# Design review: a minibinder for a Stigmatella STAS/SEC14 domain-containing protein

The target was a STAS/SEC14 domain-containing protein from Stigmatella.

Target sequence: MIDTHNMSPPSSCVFDDSLWPLLLIRLEGPLSPRQFEEMLETRERYLLRGERHLTLVDRVRGTVPPAPQRKLQDDWMARHAALLRERQLGIAYAFDSRFLRWMLNLGFRLKPPPFPYYTASRLEQAAAWAAHRFQEEGMGEAAGRVRQRFALSPGRSP

Starting binder sequence: SEEERRELARKRGILRIAIDDLQGFLEELEASPDPDDEDLARRAREVLRRARRGYREAAGGDPDAIEEILRIFREGGFLFYVIEQALN

Co-folded model of the target and the binder:
């Protein structure tokens, strides 16, 4: 019944809160307009819980987002800037594209976000940074769970 | 006018940050053993050469130089939309 031949891998966005207060967002491929809107809606629901948390984004086969998605992202950030500053302990990005990582870093240098950030080529590097951030914030149990899940060395900053 | 001169200087400052970041990216590409990075390095090198010339012309008070630098970045494939937003 399902026809999978001759198709590019579908784009997806999956939220994984199994290590909460770590929020893992797995992105594969460029998102459709509706998928992007749903991603922001879902992220908003997590943010509105009002709990201190850290966001980890794992992005594979990413592309430069189209202008409408960039505007939606900017507006979303502006609407939630105060809550992000207060509740999001940081954001770590694992992008497999050297170009997109560099573009993201440039964007942050031109307009610094209200939270710490980190970019890496591999998920385990970004996860190590996240665990370190949890440790700095006195959340050692969360740091430990992250290190265990990603098989990281204890106590070393990335 | 003085206001126009201040706005040009602000835009030049934003473009200086973008040029400096692209130089850093070029240095990473040149250190990369991946042959796929060579085409990107070649493009970055050419964009930097042209953008730096336009940057010097912007210091001379030519407001069209800003738009030329943006065109150079766009044509080279290094258009950073955050640069455009910061300039507006």
């Amino acid at each position: 019944m399902i026809d999978t031949h001759n198709m590019s891998p579908p784009s997806s966005c999956v939220f994984d809160d199994s290590l909460w207060p770590l929020l893992l967002i797995r992105l594969e491929g460029p998102l459709s307009p509706r998928q992007f809107e749903e991603m922001l809606e879902t992220r908003e629901r997590y943010l509105l819980r009002g709990e201190r948390h850290l966001t980890l984004v794992d992005r594979v086969r990413g592309t430069v987002p189209p202008a409408p998605q960039r505007k939606l992202q900017d507006d979303w950030m502006a609407r939630h800037a105060a809550l992000l500053r207060e509740r999001q302990l940081g954001i770590a990005y694992a992008f497999d594209s050297r170009f997109l990582r560099w573009m993201l870093n440039l964007g942050f240098r031109l307009k610094p976000p209200p939270f710490p950030y980190y970019t890496a080529s591999r998920l385990e590097q970004a996860a190590a940074w996240a665990a370190h951030r949890f440790q700095e914030e006195g959340m050692g149990e969360a740091a430990g769970r992250v290190r265990q899940r990603f098989a990281l060395s204890p106590g070393r900053s990335p | 006018s003085e206001e126009e001169r201040r706005e040009l200087a602000r835009k030049r400052g934003i473009l200086r940050i973008a040029i400096d970041d692209l130089q850093g990216f070029l240095e990473e590409l040149e250190a990369s053993p991946d042959p796929d990075d060579e085409d990107l390095a070649r493009r970055a090198r050419e964009v930097l050469r042209r953008a730096r010339r336009g940057y010097r012309e912007a210091a001379g008070g030519d407001p069209d130089a800003i738009e030329e630098i943006l065109r150079i970045f766009r044509e080279g494939g290094f258009l950073f939309y955050v640069i455009e937003q910061a300039l507006n």

Nothing here was measured; all structures and binding outcomes are computational predictions.

## The binder's first and fourth helices

The first mutant changed alanine 18 to arginine and phenylalanine 25 to leucine, both in the binder's first helix. Ala18 had only grazed target Leu106, while Phe25 had rested against target Arg98, Phe99 and Trp102. The pair was evaluated for its effect on binding, and the prediction was strongly unfavorable. No reliable bound arrangement emerged. A long, charged arginine may have crowded Leu106, or leucine may have covered too little of the aromatic patch. The starting sequence remained the working design.

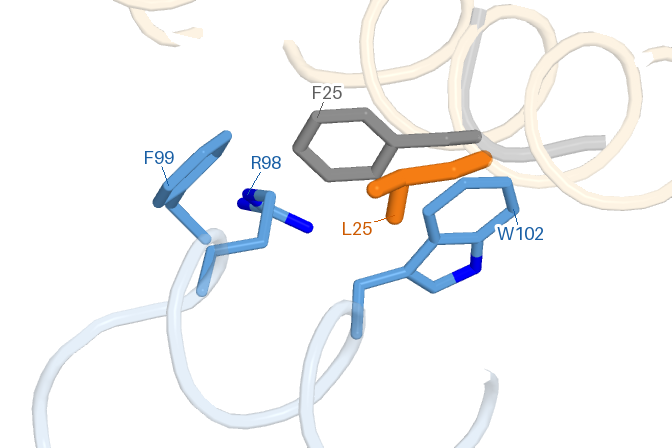
Phenylalanine 25 to leucine, with the mutant laid onto the earlier pose, showing the old side chain in gray, the new one in orange and target Arg98, Phe99 and Trp102 in blue. Only one of the repeated predictions is pictured each time, with dashes for its possible hydrogen bonds; the text counts only contacts that most of the models share.

Next came leucine 22 to threonine in the first helix and tyrosine 81 to methionine in the fourth. Leu22 had touched target Trp102, and Tyr81 had met target Val64, Arg70 and Met103. With these changes in place, the binder was predicted to fall far short of the working design. It could not be placed with confidence, perhaps because it had given up both a hydrophobic leucine and an aromatic ring.

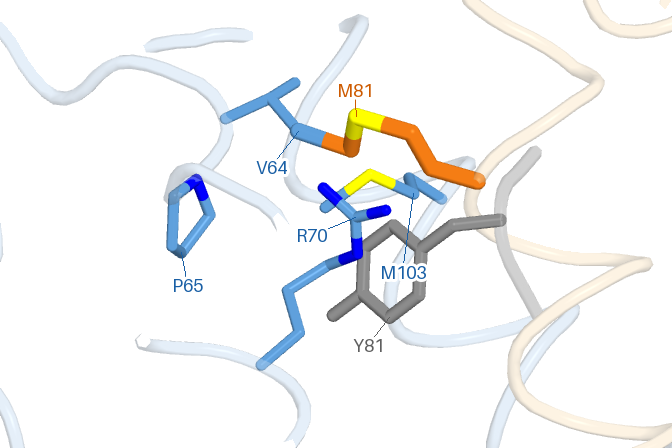
Tyrosine 81 to methionine, with target Val64, Pro65, Arg70 and Met103.

Isoleucine 14 to leucine and leucine 29 to isoleucine altered first-helix residues that had just brushed target Leu110 and Arg98, respectively. For this mutant, the model expected binding to hold. Both new side chains settled against those partners, and binder Glu28 and Ser32 also reached Arg98. The added contacts brought no clear benefit, and the changes were not kept.

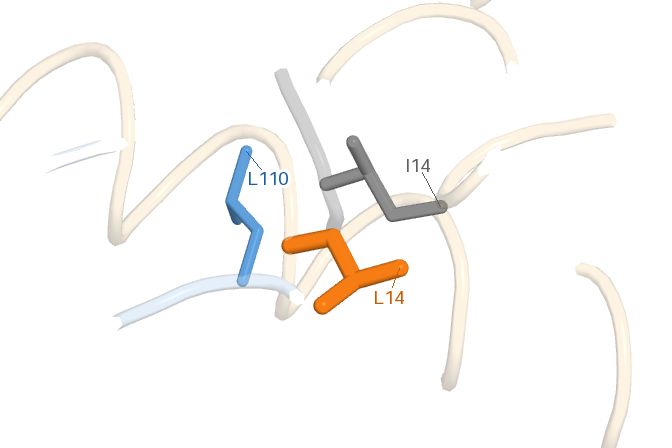
Isoleucine 14 to leucine, beside target Leu110.

In the fourth helix, tyrosine 81 to lysine was paired with isoleucine 83 to valine. Tyr81 had lain against target Val64, Arg70 and Met103, and Ile83 against target Leu106. Predicted affinity decreased sharply relative to the working design, and no dependable pose was found. Lysine would put a positive charge near Arg70 and valine would offer Leu106 less surface, so either could have contributed.

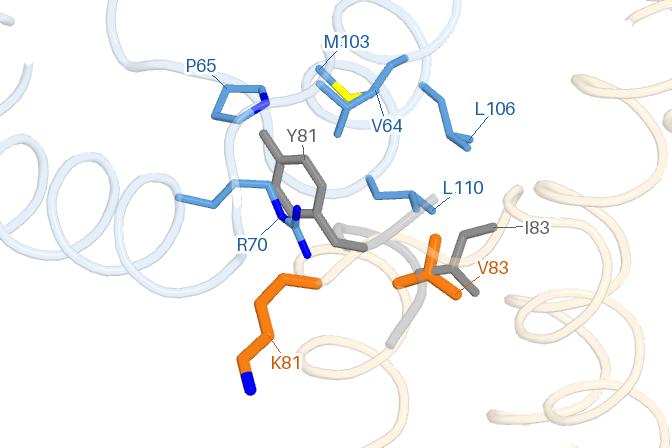
Tyrosine 81 to lysine and isoleucine 83 to valine, with target Val64, Arg70, Met103 and Leu106.

Another mutant combined aspartate 21 to serine with tyrosine 81 to tryptophan. Asp21, in the first helix, had touched target Leu106 and formed a salt bridge with target Arg109; Tyr81 had occupied the target's Val64, Arg70 and Met103 patch. Following these changes, the binder was predicted to bind more strongly, and it became the working design. Ser21 gave up the salt bridge and hydrogen-bonded to target Trp102, including through the backbone. Trp81 kept Arg70 and Met103 and met target Pro65 in place of Val64. The broader ring may have filled its site better, and serine may have suited the hydrophobic surroundings better than a charge, but their effects were not separated.

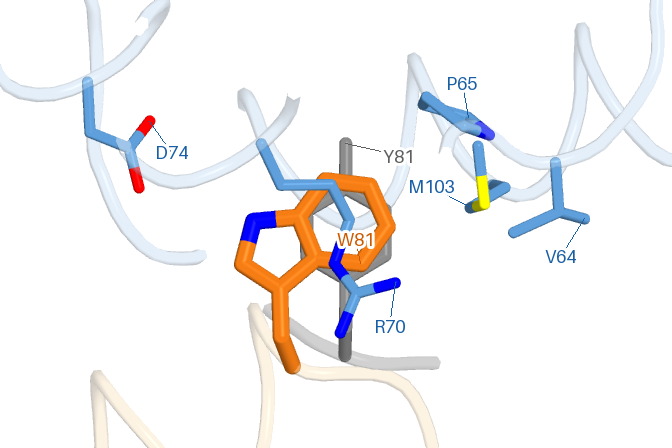
Tyrosine 81 to tryptophan, among target Val64, Pro65, Arg70, Asp74 and Met103.

## Around target Arg98, Phe99 and Trp102

Phenylalanine 25 to glycine came with phenylalanine 78 to methionine, in the loop before the fourth helix. Both rings had contacted target Phe99 and Trp102, and Phe25 also target Arg98. After these changes, the binder was expected to hold the target far more loosely than the working design did. Each new residue made only glancing contact with Trp102. Removing both rings probably uncovered the aromatic patch, and glycine may also have destabilized the helix.

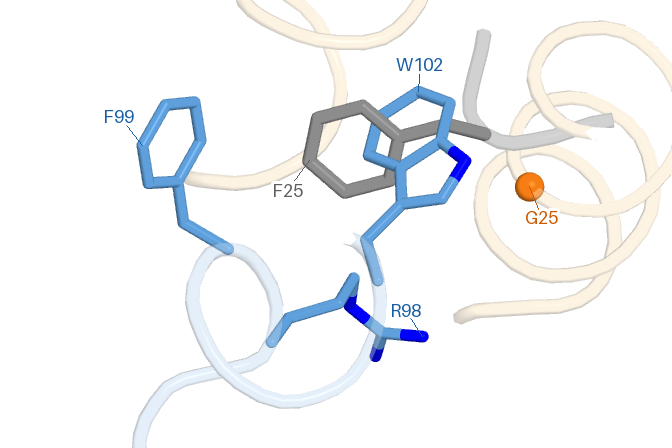
Phenylalanine 25 to glycine, facing target Arg98, Phe99 and Trp102.

Leucine 22 to isoleucine and glutamate 28 to aspartate both fell in the first helix. Leu22 had leaned on target Trp102, while Glu28 had scarcely reached target Arg98. When their effect on binding was evaluated, the computed call was unfavorable. Both positions kept their contacts, although binder Phe78 lost target Phe99. The contacts explained little; the lower helix propensity of both replacements was one possible cause.

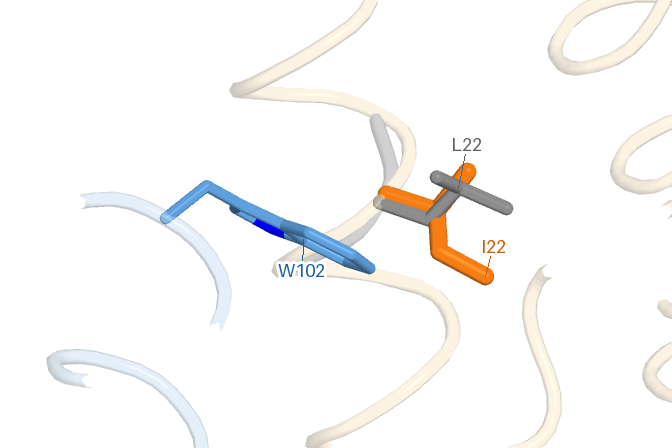
Leucine 22 to isoleucine, beside target Trp102.

Leucine 22 to methionine was then joined by valine 82 to alanine in the fourth helix. The old residues had touched target Trp102 and Gly107, respectively. With both in place, the binder roughly matched the working design in predicted binding, and neither change was carried forward. Met22 stayed on Trp102, Ala82 only skimmed target Gly107 and Leu110, and binder Trp81 gained a hydrogen bond to target Asp74. Flexible methionine seemed an adequate stand-in for leucine, though gains and losses may have cancelled.

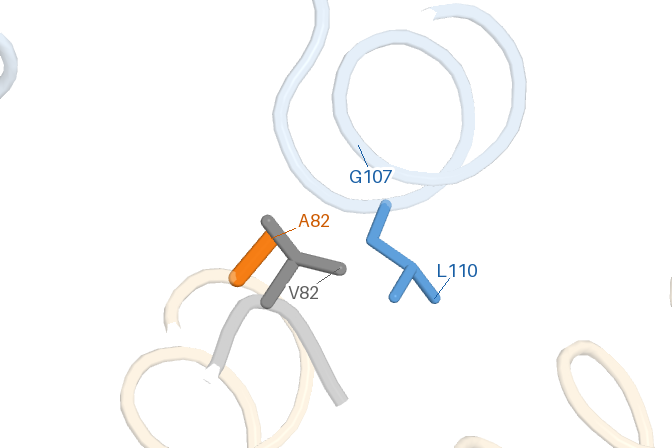
Valine 82 to alanine, near target Gly107 and Leu110.

The next mutant changed leucine 29 to arginine and phenylalanine 78 to tryptophan. In the working design, Leu29 had rested on target Arg98, and Phe78 on target Phe99 and Trp102. For this pair, the model expected binding to fall. Arg29 brought a like charge close to Arg98, which lost its salt bridge with binder Asp37. Trp78 added target Val64 to its partners, but binder Phe80 lost target Phe99 and Met103. Charge repulsion and crowding by the larger ring were both plausible causes.

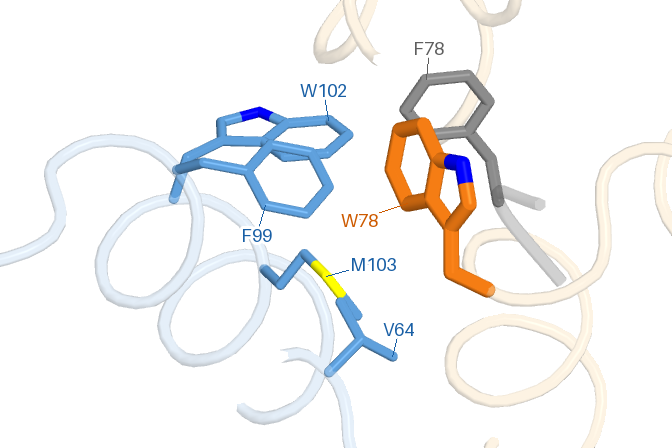
Phenylalanine 78 to tryptophan, with the old binder laid onto the new pose, among target Val64, Phe99, Trp102 and Met103.

Phenylalanine 25 to leucine and glutamate 28 to aspartate were then tried together. Phe25 had spanned target Arg98, Phe99 and Trp102, with Glu28 at the fringe of Arg98. The mutant's computed affinity decreased relative to the working design. Leu25 retained Arg98 and Trp102 but missed Phe99, while Asp28 stayed peripheral. This suggested that the ring's reach mattered, although Asp28 had also appeared in an earlier unfavorable pair.

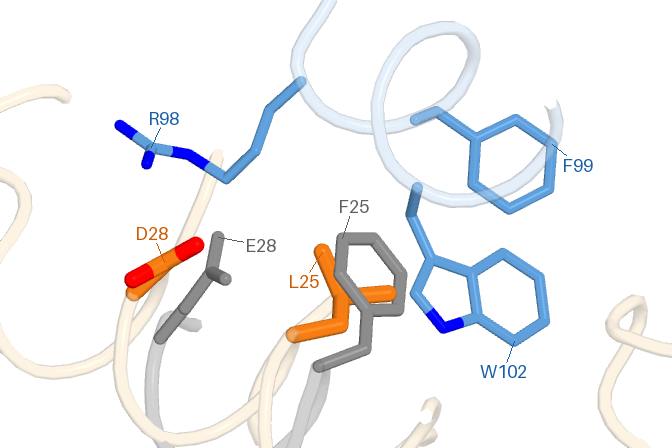
Phenylalanine 25 to leucine and glutamate 28 to aspartate, with target Arg98, Phe99 and Trp102.

## Along target Leu106, Arg109 and Leu110

Isoleucine 17 to leucine accompanied serine 21 to aspartate, a return to the starting residue. Ile17, in the first helix, had contacted target Arg109 and Leu110, and Ser21 had hydrogen-bonded to target Trp102. Following these changes, the binder was predicted to bind much more weakly. Leu17 touched only Leu110. Asp21 regained target Leu106 and the Arg109 salt bridge but kept only the backbone hydrogen bond to Trp102. The salt bridge apparently could not make up for the lost packing and hydrogen bonding.

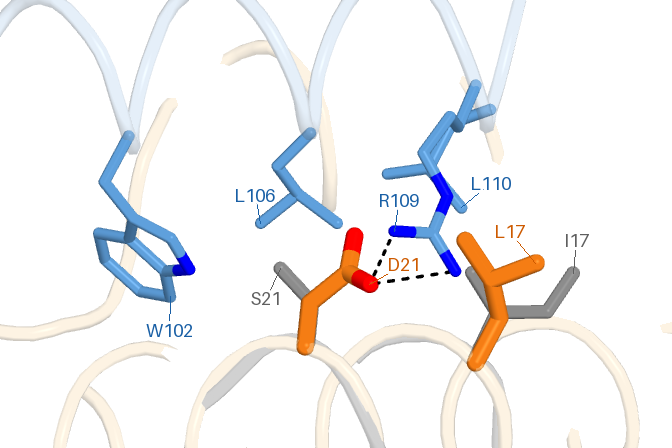
Serine 21 to aspartate and isoleucine 17 to leucine, with target Trp102, Leu106, Arg109 and Leu110.

Isoleucine 17 to glutamine was paired with leucine 22 to phenylalanine. Ile17 had lain across target Arg109 and Leu110, and Leu22 against target Trp102. After these changes, the binder's modelled grip was far looser than the working design's. Gln17 kept only Leu110, and Phe22 stayed on Trp102. Binder Phe78 and Phe80 both lost Trp102, and Phe80 also lost target Phe99, while new contacts formed with target Val64 and Met103. The added ring may have displaced its neighbors, and polar glutamine may have suited Leu110 poorly.

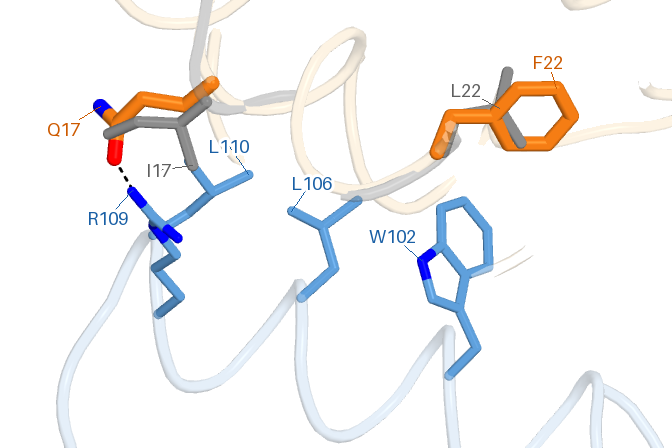
Isoleucine 17 to glutamine and leucine 22 to phenylalanine, with target Trp102, Leu106, Arg109 and Leu110.

Serine 21 to glutamate came with phenylalanine 25 to leucine. Ser21 had hydrogen-bonded to target Trp102, and Phe25 had covered target Arg98, Phe99 and Trp102. The pair's effect on binding was assessed, and the prediction was unfavorable. Glu21 lay against target Trp102, Leu106 and Arg109 and formed a salt bridge with the arginine, but of the hydrogen bonding to Trp102 only the backbone part survived. Leu25 again missed Phe99. Either loss could have outweighed the new charge pair.

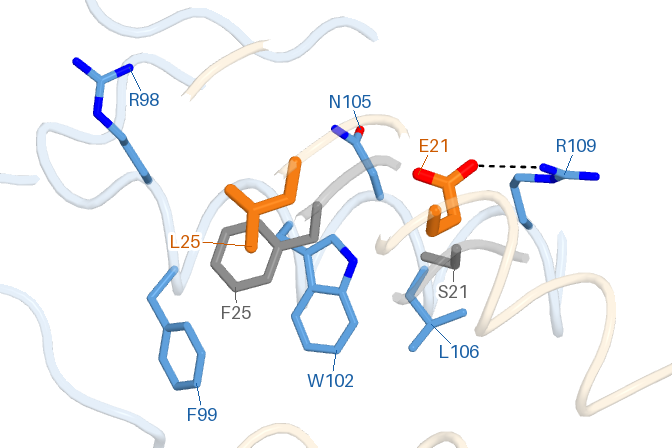
Serine 21 to glutamate and phenylalanine 25 to leucine, with target Arg98, Phe99, Trp102, Leu106 and Arg109.

Alanine 18 to aspartate was combined with valine 82 to alanine. Ala18 had lightly touched target Leu106, and Val82 had sat on target Gly107. With these changes in place, the binder was predicted to underperform the working design by a wide margin. No trustworthy complex was obtained. Because Ala82 had been tolerated alongside Met22, the likelier cause was the charge of Asp18 beside hydrophobic Leu106.

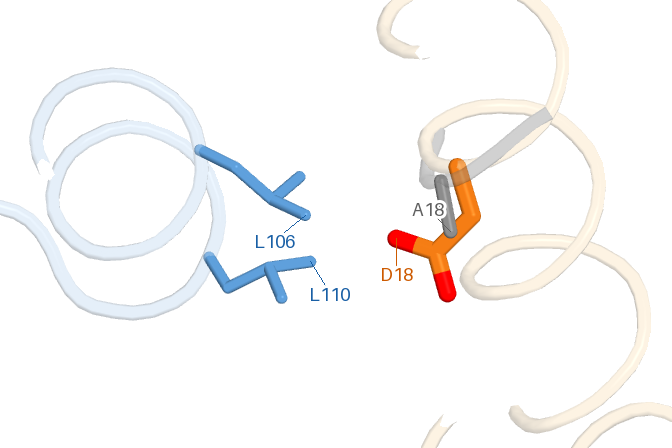
Alanine 18 to aspartate, with the mutant laid onto the earlier pose, near target Leu106 and Leu110.

## The binder's loops and the surface around target Gly107

Aspartate 37 to glutamate, in a binder loop, came with valine 82 to leucine. Asp37 had formed a salt bridge with target Arg98, and Val82 had contacted target Gly107. For this mutant, the model expected binding to rise, and both changes entered the working design. Glu37 and Leu82 preserved those interactions, while binder Glu28 and Ser32 gained backbone hydrogen bonds to Arg98, with Glu28 also packing against it. The longer acid may have let Arg98 settle more favorably, and leucine, a better helix former than valine, may have fitted the space over glycine. Neither was tested alone.

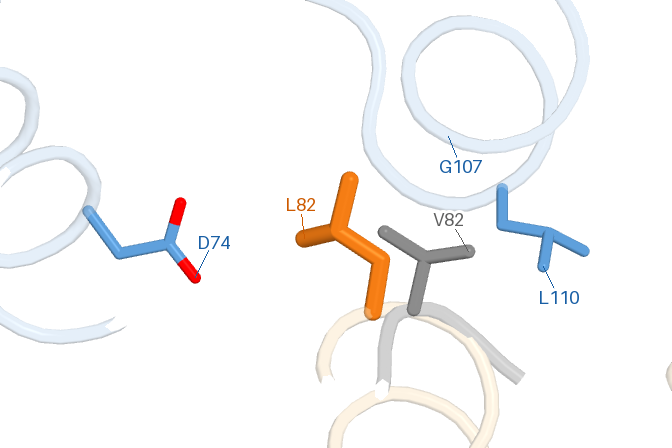
Valine 82 to leucine, with target Asp74, Gly107 and Leu110.

Phenylalanine 78 to methionine and leucine 79 to glycine altered the loop before the fourth helix. Phe78 had touched target Phe99 and Trp102, whereas Leu79 had made no consistent target contact. Predicted affinity increased relative to the working design, and both changes were kept. Met78 held only Trp102, and Gly79 brushed target Met103. Nearby, binder Leu82 gained Met103 and binder Gln85 hydrogen-bonded to target Asp74. A more flexible loop may have helped the fourth helix seat itself. The result also pointed to Gly25 as the likelier problem in the earlier Met78 mutant.

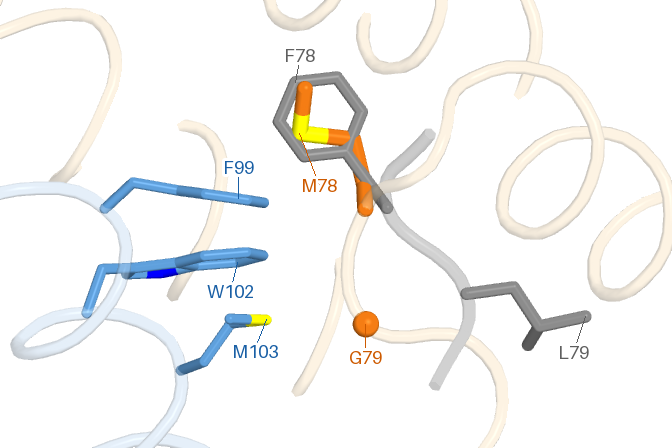
Phenylalanine 78 to methionine and leucine 79 to glycine, with target Phe99, Trp102 and Met103.

## The whole interface

That mutant was the best design overall, with a confidently modelled interface and far better predicted binding than the start. It carried Ser21, Glu37, Met78, Gly79, Trp81 and Leu82.

Final binder sequence: SEEERRELARKRGILRIAIDSLQGFLEELEASPDPDEEDLARRAREVLRRARRGYREAAGGDPDAIEEILRIFREGGMGFWLIEQALN

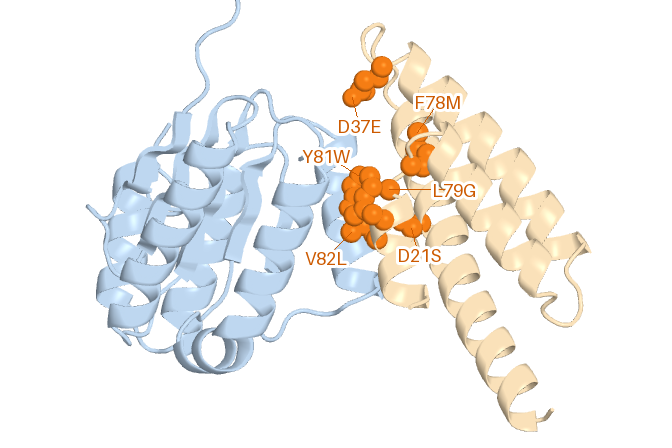
The whole final complex, with the target in pale blue, the binder in pale orange and the side chains that differ from the start as orange spheres.

Every mutant carried two changes, so preferences at single positions remained inferences. The predictions favored hydrophobic cover for the target helix from Phe99 to Leu110. On the binder, that meant an aromatic Phe25 across target Phe99 and Trp102, leucine or methionine at 22, isoleucine at 17 and a small alanine at 18. They also favored a large aromatic at binder position 81 against target Arg70 and Met103, leucine at 82 over target Gly107, and a flexible Met78–Gly79 loop leading into them.

Among polar contacts, the predictions favored a small, neutral Ser21 bonding to target Trp102 and an acidic Glu37 paired with target Arg98, while the unchanged binder Gln85 reached target Asp74. They disfavored mutants with a charge at binder position 18, a positive charge at 29 or 81, no ring at 25 or 81, aspartate at 28, or a beta-branched or aromatic residue at 22. Designs with an acid at 21 were also predicted to bind more weakly than the serine designs they were compared with, despite forming a salt bridge to target Arg109.